Researcher: How does a small binder hold on to a helical surface made largely of leucine, methionine and aromatic side chains, with charged residues among them? That is the problem at this site on a CZB domain-containing protein from Pseudomonadota.

Target sequence: MSQLTELSQNLEQSITGASLLSNAELANLEELSLKLEVYKVLMGLSNLTAEQLPDYTECRLGQWYYAGEGKASFSKSSGYREMEKPHQAVHDNARNAVARFHNGDYDGALSALAAMEQANITVIKGMSHFLKL

Starting minibinder, 66 residues: QLVKIIEFLMIMLLLSLVEKYADDDDDDDGDDRYRFFRKVARIAIEFIEDSDDDETEEFRRILDAL

In silico complex, binder last:
């Protein structure tokens, strides 16, 4: 296990006891961990496949959105509904980048990587909106 | 703050790998891998959250020098 991955896991554990301050930071940390796995694959440090990456419904943001407090409290907000597509796009493009890389489509992997990063910006902006409520 | 720290560590890892392969006078596959790694690192640096940080500009300078 890489030092970066282990550090991320340790930081998540430490934050759960200290941080009711921002669900956005916890969600951003999990999205960063997803992005790190994609970068590791593209740099030859991981053999993870697209199927081994978490689905957008399995991460903390997805669980909040589809089953948790987000759905119960904010599902009628336009900001809530507008988050689903960018969040799905983060995970879809992460999986596409890894799949295309393993298939030897390196230009396609780079395009999917950039699309993943662009979608993540939109998710971060959306999370900032919810936390101000 | 924690997300930004982890992003910087990821960028430093990417830059160290680009530097490693820039020095590797390997076979014909080495040049293609180096160019690919540079493109990956450039995407990561381009999308750093709040990219006005002094450290973000330093990462761009380091990559451009490699």
């Amino acid at each position: 296990m890489s030092q970066l991955t282990e550090l991320s896991q340790n930081l998540e554990q430490s934050i759960t006891g200290a941080s009711l301050l921002s669900n956005a930071e916890l969600a951003n940390l999990e999205e960063l961990s997803l992005k790190l796995e994609v970068y590791k694959v593209l740099m030859g440090l991981s053999n993870l496949t697209a199927e081994q990456l978490p689905d957008y419904t399995e991460c903390r943001l997805g669980q909040w959105y589809y089953a948790g407090e987000g759905k119960a409290s904010f599902s009628k907000s336009s900001g809530y509904r507008e988050m689903e597509k960018p969040h799905q796009a983060v995970h879809d493009n992460a999986r596409n980048a890894v799949a295309r890389f393993h298939n030897g489509d390196y230009d396609g992997a780079l395009s999917a990587l950039a699309a993943m990063e662009q979608a993540n910006i939109t998710v971060i902006k959306g999370m900032s909106h919810f936390l101000k409520l | 703050q924690l997300v930004k720290i982890i992003e910087f560590l990821m960028i430093m890892l990417l830059l160290s790998l680009v530097e490693k392969y820039a020095d590797d006078d390997d076979d014909d596959d080495g040049d293609d891998r180096y160019r690919f790694f540079r493109k990956v690192a450039r995407i990561a640096i381009e999308f750093i959250e709040d990219s006005d940080d002094d450290e973000t500009e330093e990462f761009r300078r380091i990559l451009d020098a490699l």

Modeller: All the structures and binding outcomes here come from computation, and none from measurement. The binder starts with its first helix along the target's Leu29, Leu32, Leu36, Tyr39 and Met43, and its second reaching from Tyr39 and Met43 across to Leu110 and Ile121. Each step mutates the parent sequence, the best binder so far, and is judged against it.

Researcher: What happens with leucine 9 to isoleucine? Leu9 is in the binder's first helix and has no steady contact with the target.

Modeller: Predicted affinity is about the same, so the parent sequence stays. Ile9 makes no lasting contact either, and exchanging similar hydrocarbons here probably matters little.

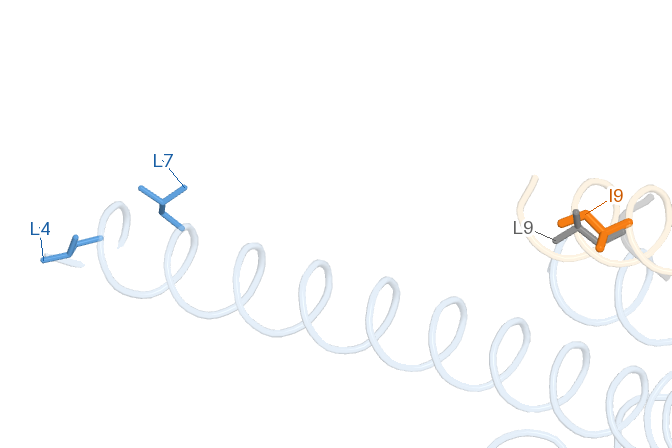
Leucine 9 to isoleucine, with the old side chain gray, the new one orange and the target's Leu4 and Leu7 blue. The close-ups each come from a single predicted structure, whose polar contacts are dashed; the text goes by what most predictions agree on, which may be fewer bonds.

Researcher: In the second helix, Lys39 rests on the target's Leu110, and Ile43 on Leu110, Leu113 and Ala114. What about lysine 39 to arginine with isoleucine 43 to glutamine?

Modeller: Predicted affinity is far lower, and the pair is dropped. There is no reliable bound arrangement to inspect. A polar amide may suit Ile43's nonpolar patch poorly, but this step cannot separate the mutations.

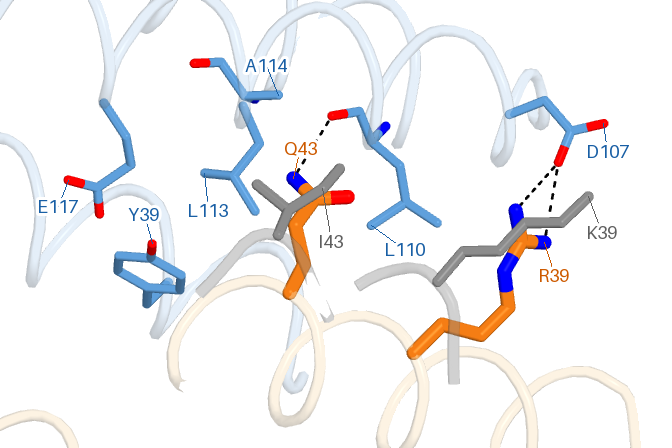
Lysine 39 to arginine and isoleucine 43 to glutamine, with the target's Leu110, Leu113 and Ala114.

Researcher: Glu7, in the first helix, only grazes the target's Leu32 and Lys35. How does glutamate 7 to lysine fare?

Modeller: It leaves predicted affinity essentially unchanged and is not kept. Lys7 lies against Leu32 but brings its positive charge near Lys35, so added packing and repulsion may cancel.

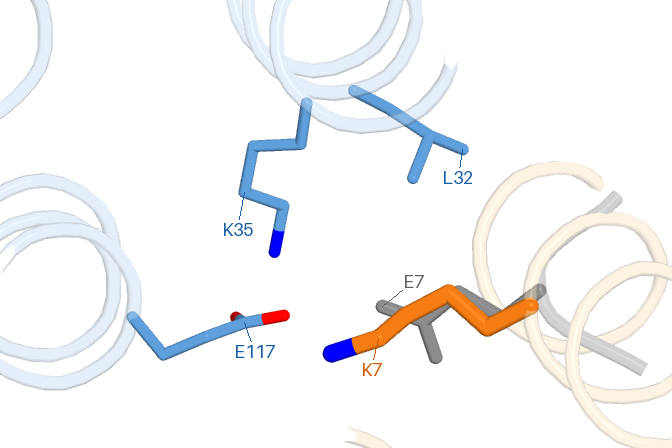
Glutamate 7 to lysine, with the target's Leu32 and Lys35.

Researcher: And leucine 9 to phenylalanine, at that position with no steady partner?

Modeller: Predicted affinity hardly moves, and Leu9 stays. The larger ring finds no stable contact, while the binder's Val40 loses touch with the target's Met43 at no evident cost.

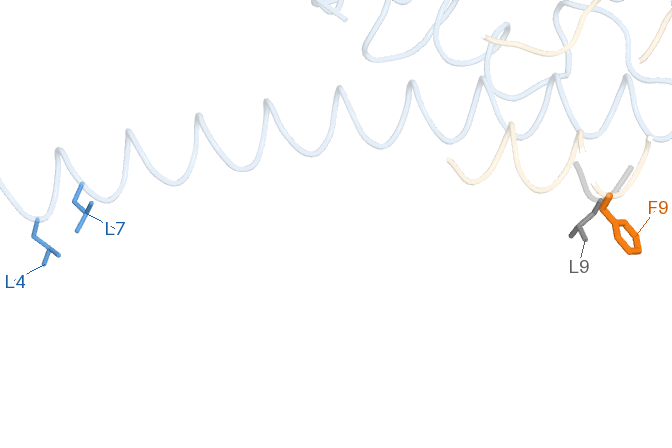
Leucine 9 to phenylalanine, with the target's Leu4 and Leu7.

Researcher: Take glutamate 7 to threonine with isoleucine 43 to arginine. Glu7 brushes the target's Leu32 and Lys35, while Ile43 covers Leu110, Leu113 and Ala114.

Modeller: The pair is discarded, with much lower predicted affinity and no trustworthy placement of the binder. Both steps that put a polar residue at 43 end this way, which suggests that it needs a hydrophobic side chain, though neither changes it alone.

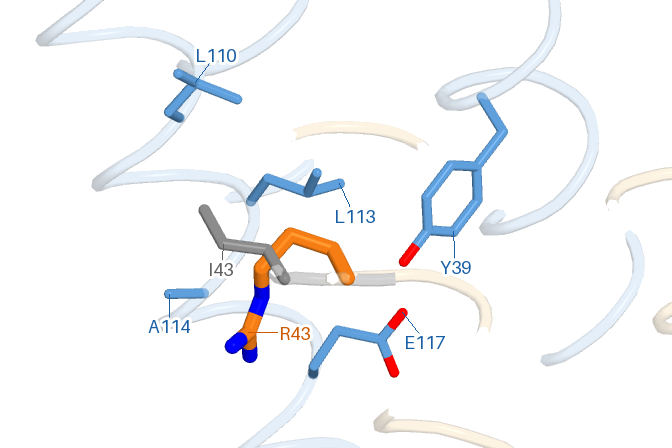
Isoleucine 43 to arginine, with the target's Leu110, Leu113 and Ala114.

Researcher: What does leucine 9 to arginine do, given that Leu9 holds nothing on the target?

Modeller: Predicted affinity is higher, and Arg9 enters the parent sequence. It has no steady target contact either, so the contacts do not explain the gain. One possibility is that a charge suits this position better than leucine, isoleucine or phenylalanine if it faces water.

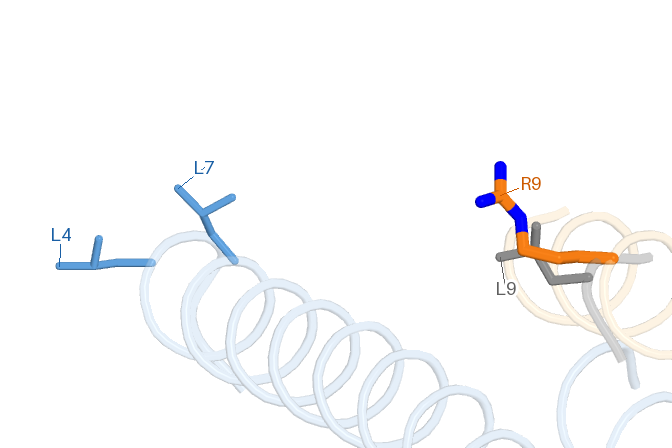
Leucine 9 to arginine, with the target's Leu4 and Leu7.

Researcher: Further along that helix, Leu14 sits on the target's Tyr39 and Met43, and Val18 just reaches Met43. What about leucine 14 to lysine with valine 18 to leucine?

Modeller: Predicted affinity is far lower, so neither is carried forward. Lys14 still lies on Tyr39 and Met43, but Leu18 has no steady partner. The binder's Leu2, Met10 and Leu17 also lose the target's Leu29, Tyr39 and Met43, respectively. A charge on this nonpolar surface may unsettle the whole helix.

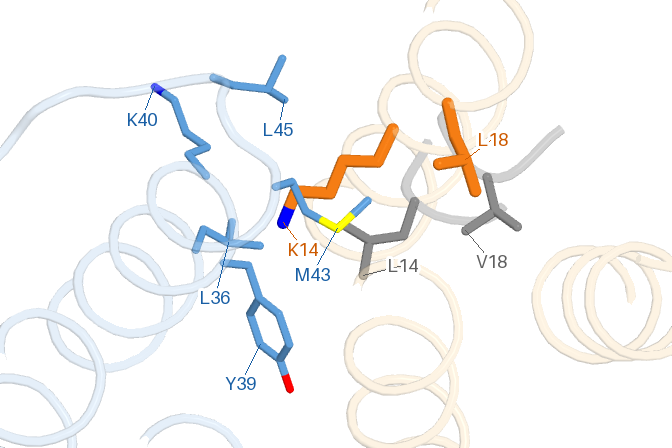
Leucine 14 to lysine and valine 18 to leucine, with the target's Tyr39 and Met43.

Researcher: Suppose the only mutation is valine 18 to lysine, where valine skims the target's Met43.

Modeller: That also gives much lower predicted affinity, and Val18 remains. Lys18 makes no stable contact, and the binder's Glu49 comes away from the target's Ile124. Lysine's charge is probably a poor match for methionine, though so slight an original contact hardly explains the size of the loss.

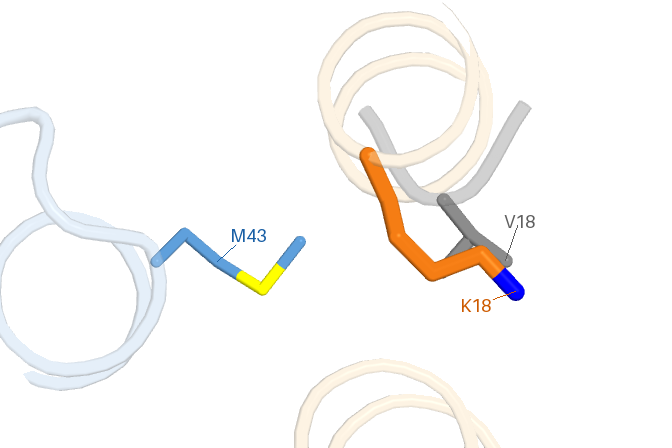
Valine 18 to lysine near the target's Met43, with the old binder laid onto the new pose.

Researcher: And valine 18 to leucine alone, starting from the same light touch on Met43?

Modeller: Here predicted affinity is higher, and the parent sequence now carries Leu18 alongside Arg9. Leucine packs against the target's Met43, probably because it reaches further than valine while staying nonpolar. That points to Lys14 as the likely trouble in the earlier pair.

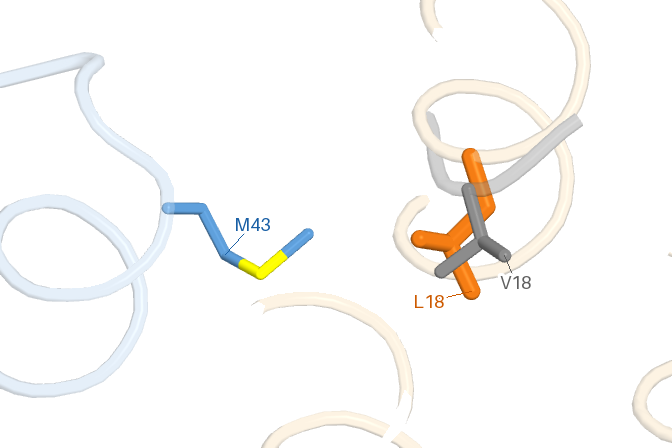
Valine 18 to leucine, with the target's Met43.

Researcher: The binder's Phe37 meets that same methionine from the second helix. What follows from phenylalanine 37 to leucine?

Modeller: Lower predicted affinity, so Phe37 is retained. Leu37 still touches Met43, but the first helix's contacts shift. Val3 trades the target's Leu29 for Leu32, Ile6 gains Leu36, Glu7 loses Leu32, and Leu14 loses Tyr39. The ring's bulk may help seat both helices.

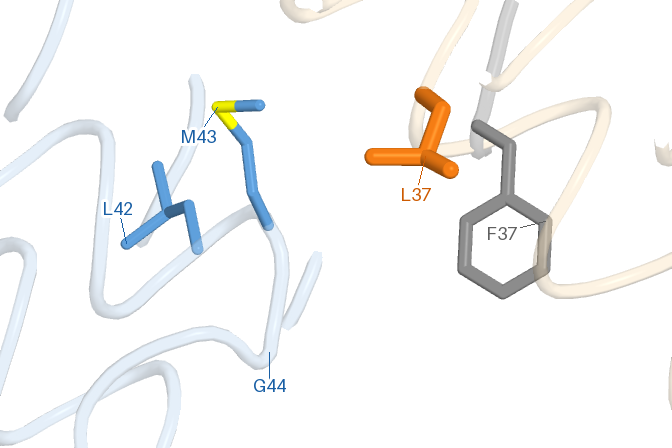
Phenylalanine 37 to leucine, with the target's Leu42, Met43 and Gly44.

Researcher: What about lysine 39 to arginine by itself, where the lysine leans on the target's Leu110?

Modeller: Predicted affinity is about level, and Lys39 stays. Arg39 keeps the Leu110 contact and adds a salt bridge to the target's Asp107, perhaps worth little because water competes for exposed charges. Since arginine is tolerated here, Gln43 looks the likelier cause of the earlier loss.

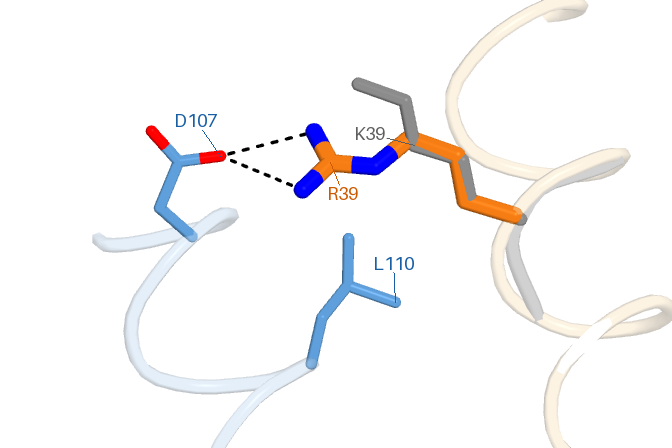
Lysine 39 to arginine, with the target's Asp107 and Leu110.

Researcher: Glu7 now packs against the target's Leu32 and forms a salt bridge with Lys35. Phe47, in the second helix, covers Ala114, Glu117, Gln118 and Ile121. What about glutamate 7 to glutamine with phenylalanine 47 to glycine?

Modeller: Predicted affinity is higher, and both join the parent sequence. Gln7 keeps Leu32 without the salt bridge, and Gly47 only brushes Glu117 and Ile121. The binder's Val40 gains the target's Leu113, Glu49 gains Lys125, and the backbone of Ala44 forms a hydrogen bond with Tyr39, although Leu18 leaves Met43. Removing the ring may let the second helix settle closer, but neither mutation can be credited alone.

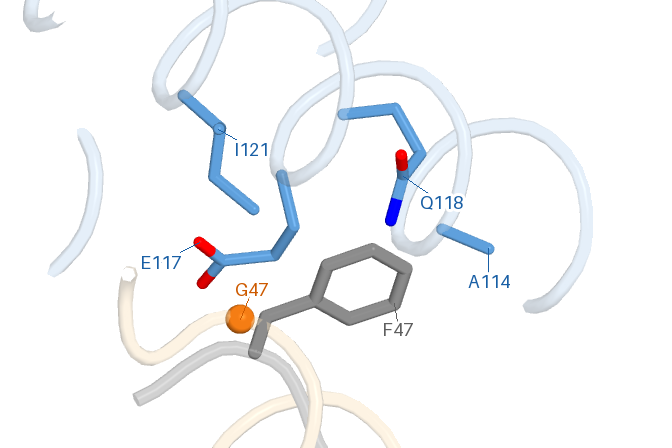
Phenylalanine 47 to glycine, with the target's Ala114, Glu117, Gln118 and Ile121.

Researcher: At the start of the first helix, Leu2 touches the target's Leu29. How does leucine 2 to methionine compare?

Modeller: Predicted affinity is much the same, so it is not adopted. Met2 also rests on Leu29, presumably offering a similar nonpolar surface.

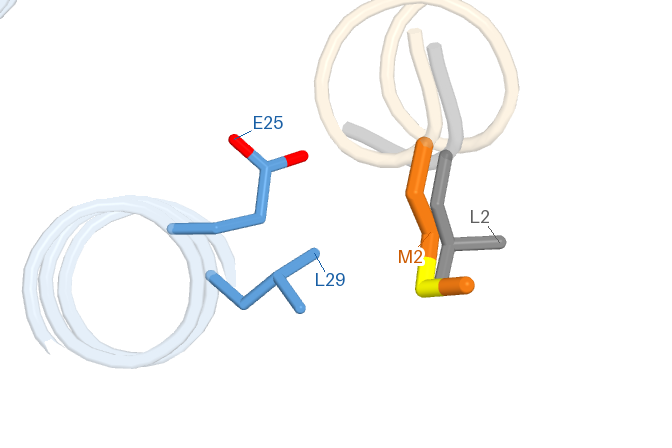
Leucine 2 to methionine, with the target's Glu25 and Leu29.

Researcher: Ala44, in the second helix, has both packing and that backbone hydrogen bond with the target's Tyr39. What does alanine 44 to leucine do?

Modeller: Predicted affinity is far lower, and alanine stays. Leu44 still touches Tyr39, but the hydrogen bond is gone, and the binder's Leu17 loses the target's Leu45. The larger side chain probably holds the backbone away from the tyrosine.

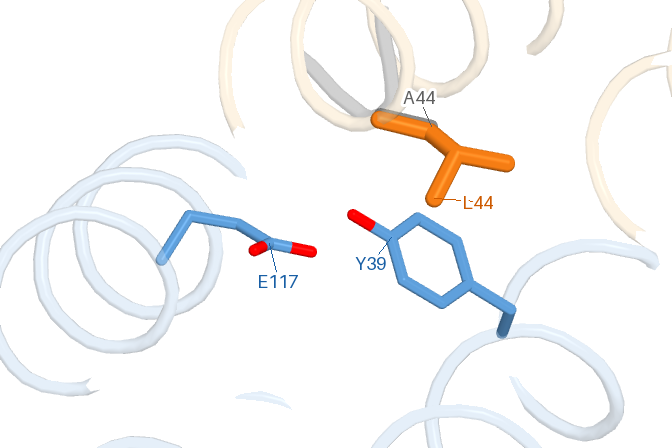
Alanine 44 to leucine, with the target's Tyr39 and Glu117.

Researcher: And lysine 39 to tryptophan, where Lys39 lies against the target's Leu110?

Modeller: There is no real change in predicted affinity, and the parent sequence stands. Trp39 keeps Leu110, while the binder's Ile43 picks up the target's Glu117. Lysine, arginine and tryptophan may all supply enough nonpolar surface for this contact.

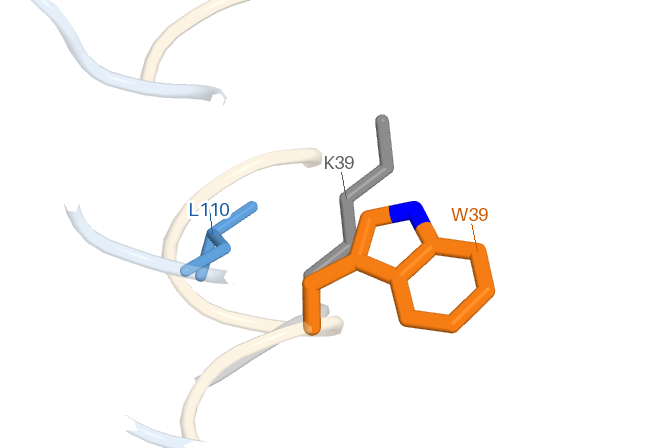
Lysine 39 to tryptophan, with the target's Leu110.

Researcher: What about leucine 2 to valine, shortening the side chain that meets the target's Leu29?

Modeller: Predicted affinity holds roughly steady, and Leu2 remains. Val2 scarcely reaches Leu29, which suggests that this contact contributes little.

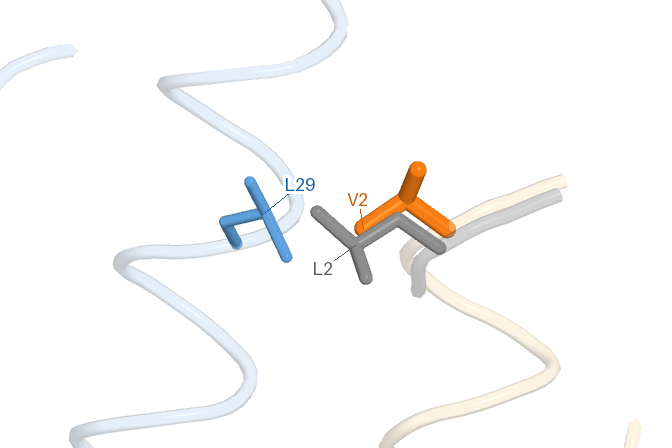
Leucine 2 to valine, with the target's Leu29.

Researcher: Glu49 sits in a binder loop, against the target's Lys125. How does glutamate 49 to valine turn out?

Modeller: With similar predicted affinity, so it is set aside. Val49 also packs against Lys125, so the contact probably relies on the lysine's hydrocarbon stretch more than its charge.

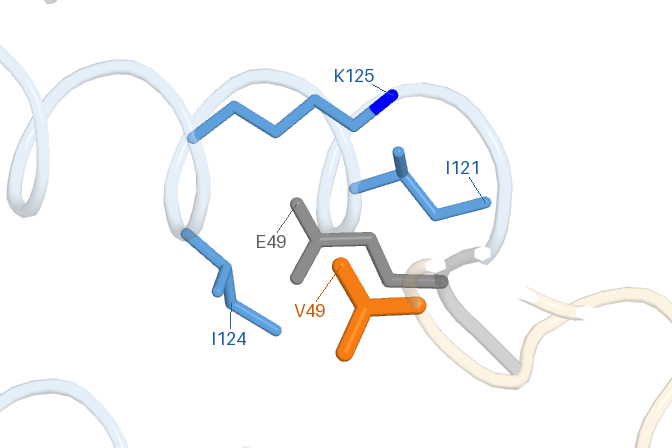
Glutamate 49 to valine, with the target's Ile121, Ile124 and Lys125.

Researcher: In the first helix, Ile6 rests on the target's Leu32. What about isoleucine 6 to valine?

Modeller: Predicted affinity is effectively unchanged, and Ile6 stays. Val6 preserves the Leu32 contact, so the extra carbon seems dispensable.

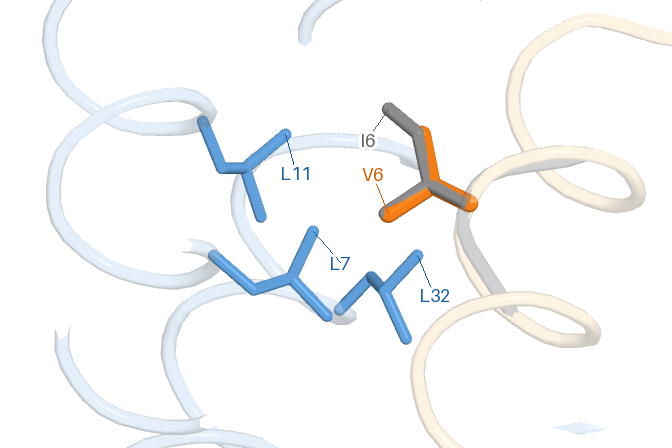
Isoleucine 6 to valine, with the target's Leu7, Leu11 and Leu32 and the old binder laid onto the new pose.

Researcher: Which design comes out best overall?

Modeller: The one combining glutamate 7 to glutamine, leucine 9 to arginine, valine 18 to leucine and phenylalanine 47 to glycine. Its predicted affinity is far higher than the starting binder's, and its interface is modelled with confidence.

Final sequence: QLVKIIQFRMIMLLLSLLEKYADDDDDDDGDDRYRFFRKVARIAIEGIEDSDDDETEEFRRILDAL

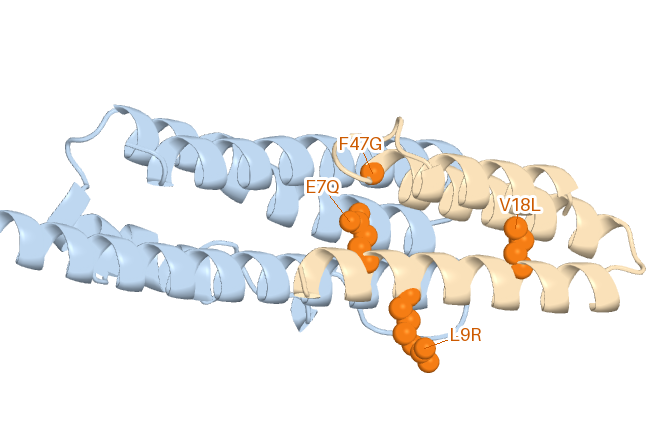
The whole final complex, with the target pale blue, the binder pale orange and the side chains that differ from the start as orange spheres.

Researcher: So what does this target want from a binder?

Modeller: The predictions favor nonpolar side chains around the target's Tyr39 and Met43, supplied by the binder's Met10, Leu14, Leu17, Phe37 and Val40. The binder's Tyr21 adds a hydrogen bond to the Met43 backbone, while Phe36 and Ile43 cover the patch around the target's Leu110.

Size matters too. The predictions prefer phenylalanine to leucine at binder position 37, and a small alanine at 44, whose backbone bonds to Tyr39. They favor Leu18, Arg9 despite its lack of contacts, and Gln7 with Gly47 as a pair. Positions 2, 6, 39 and 49 tolerate the substitutions tried. They argue against bulk at 44, lysine at 18 and, on the evidence of paired mutations, lysine at 14 or a polar side chain at 43.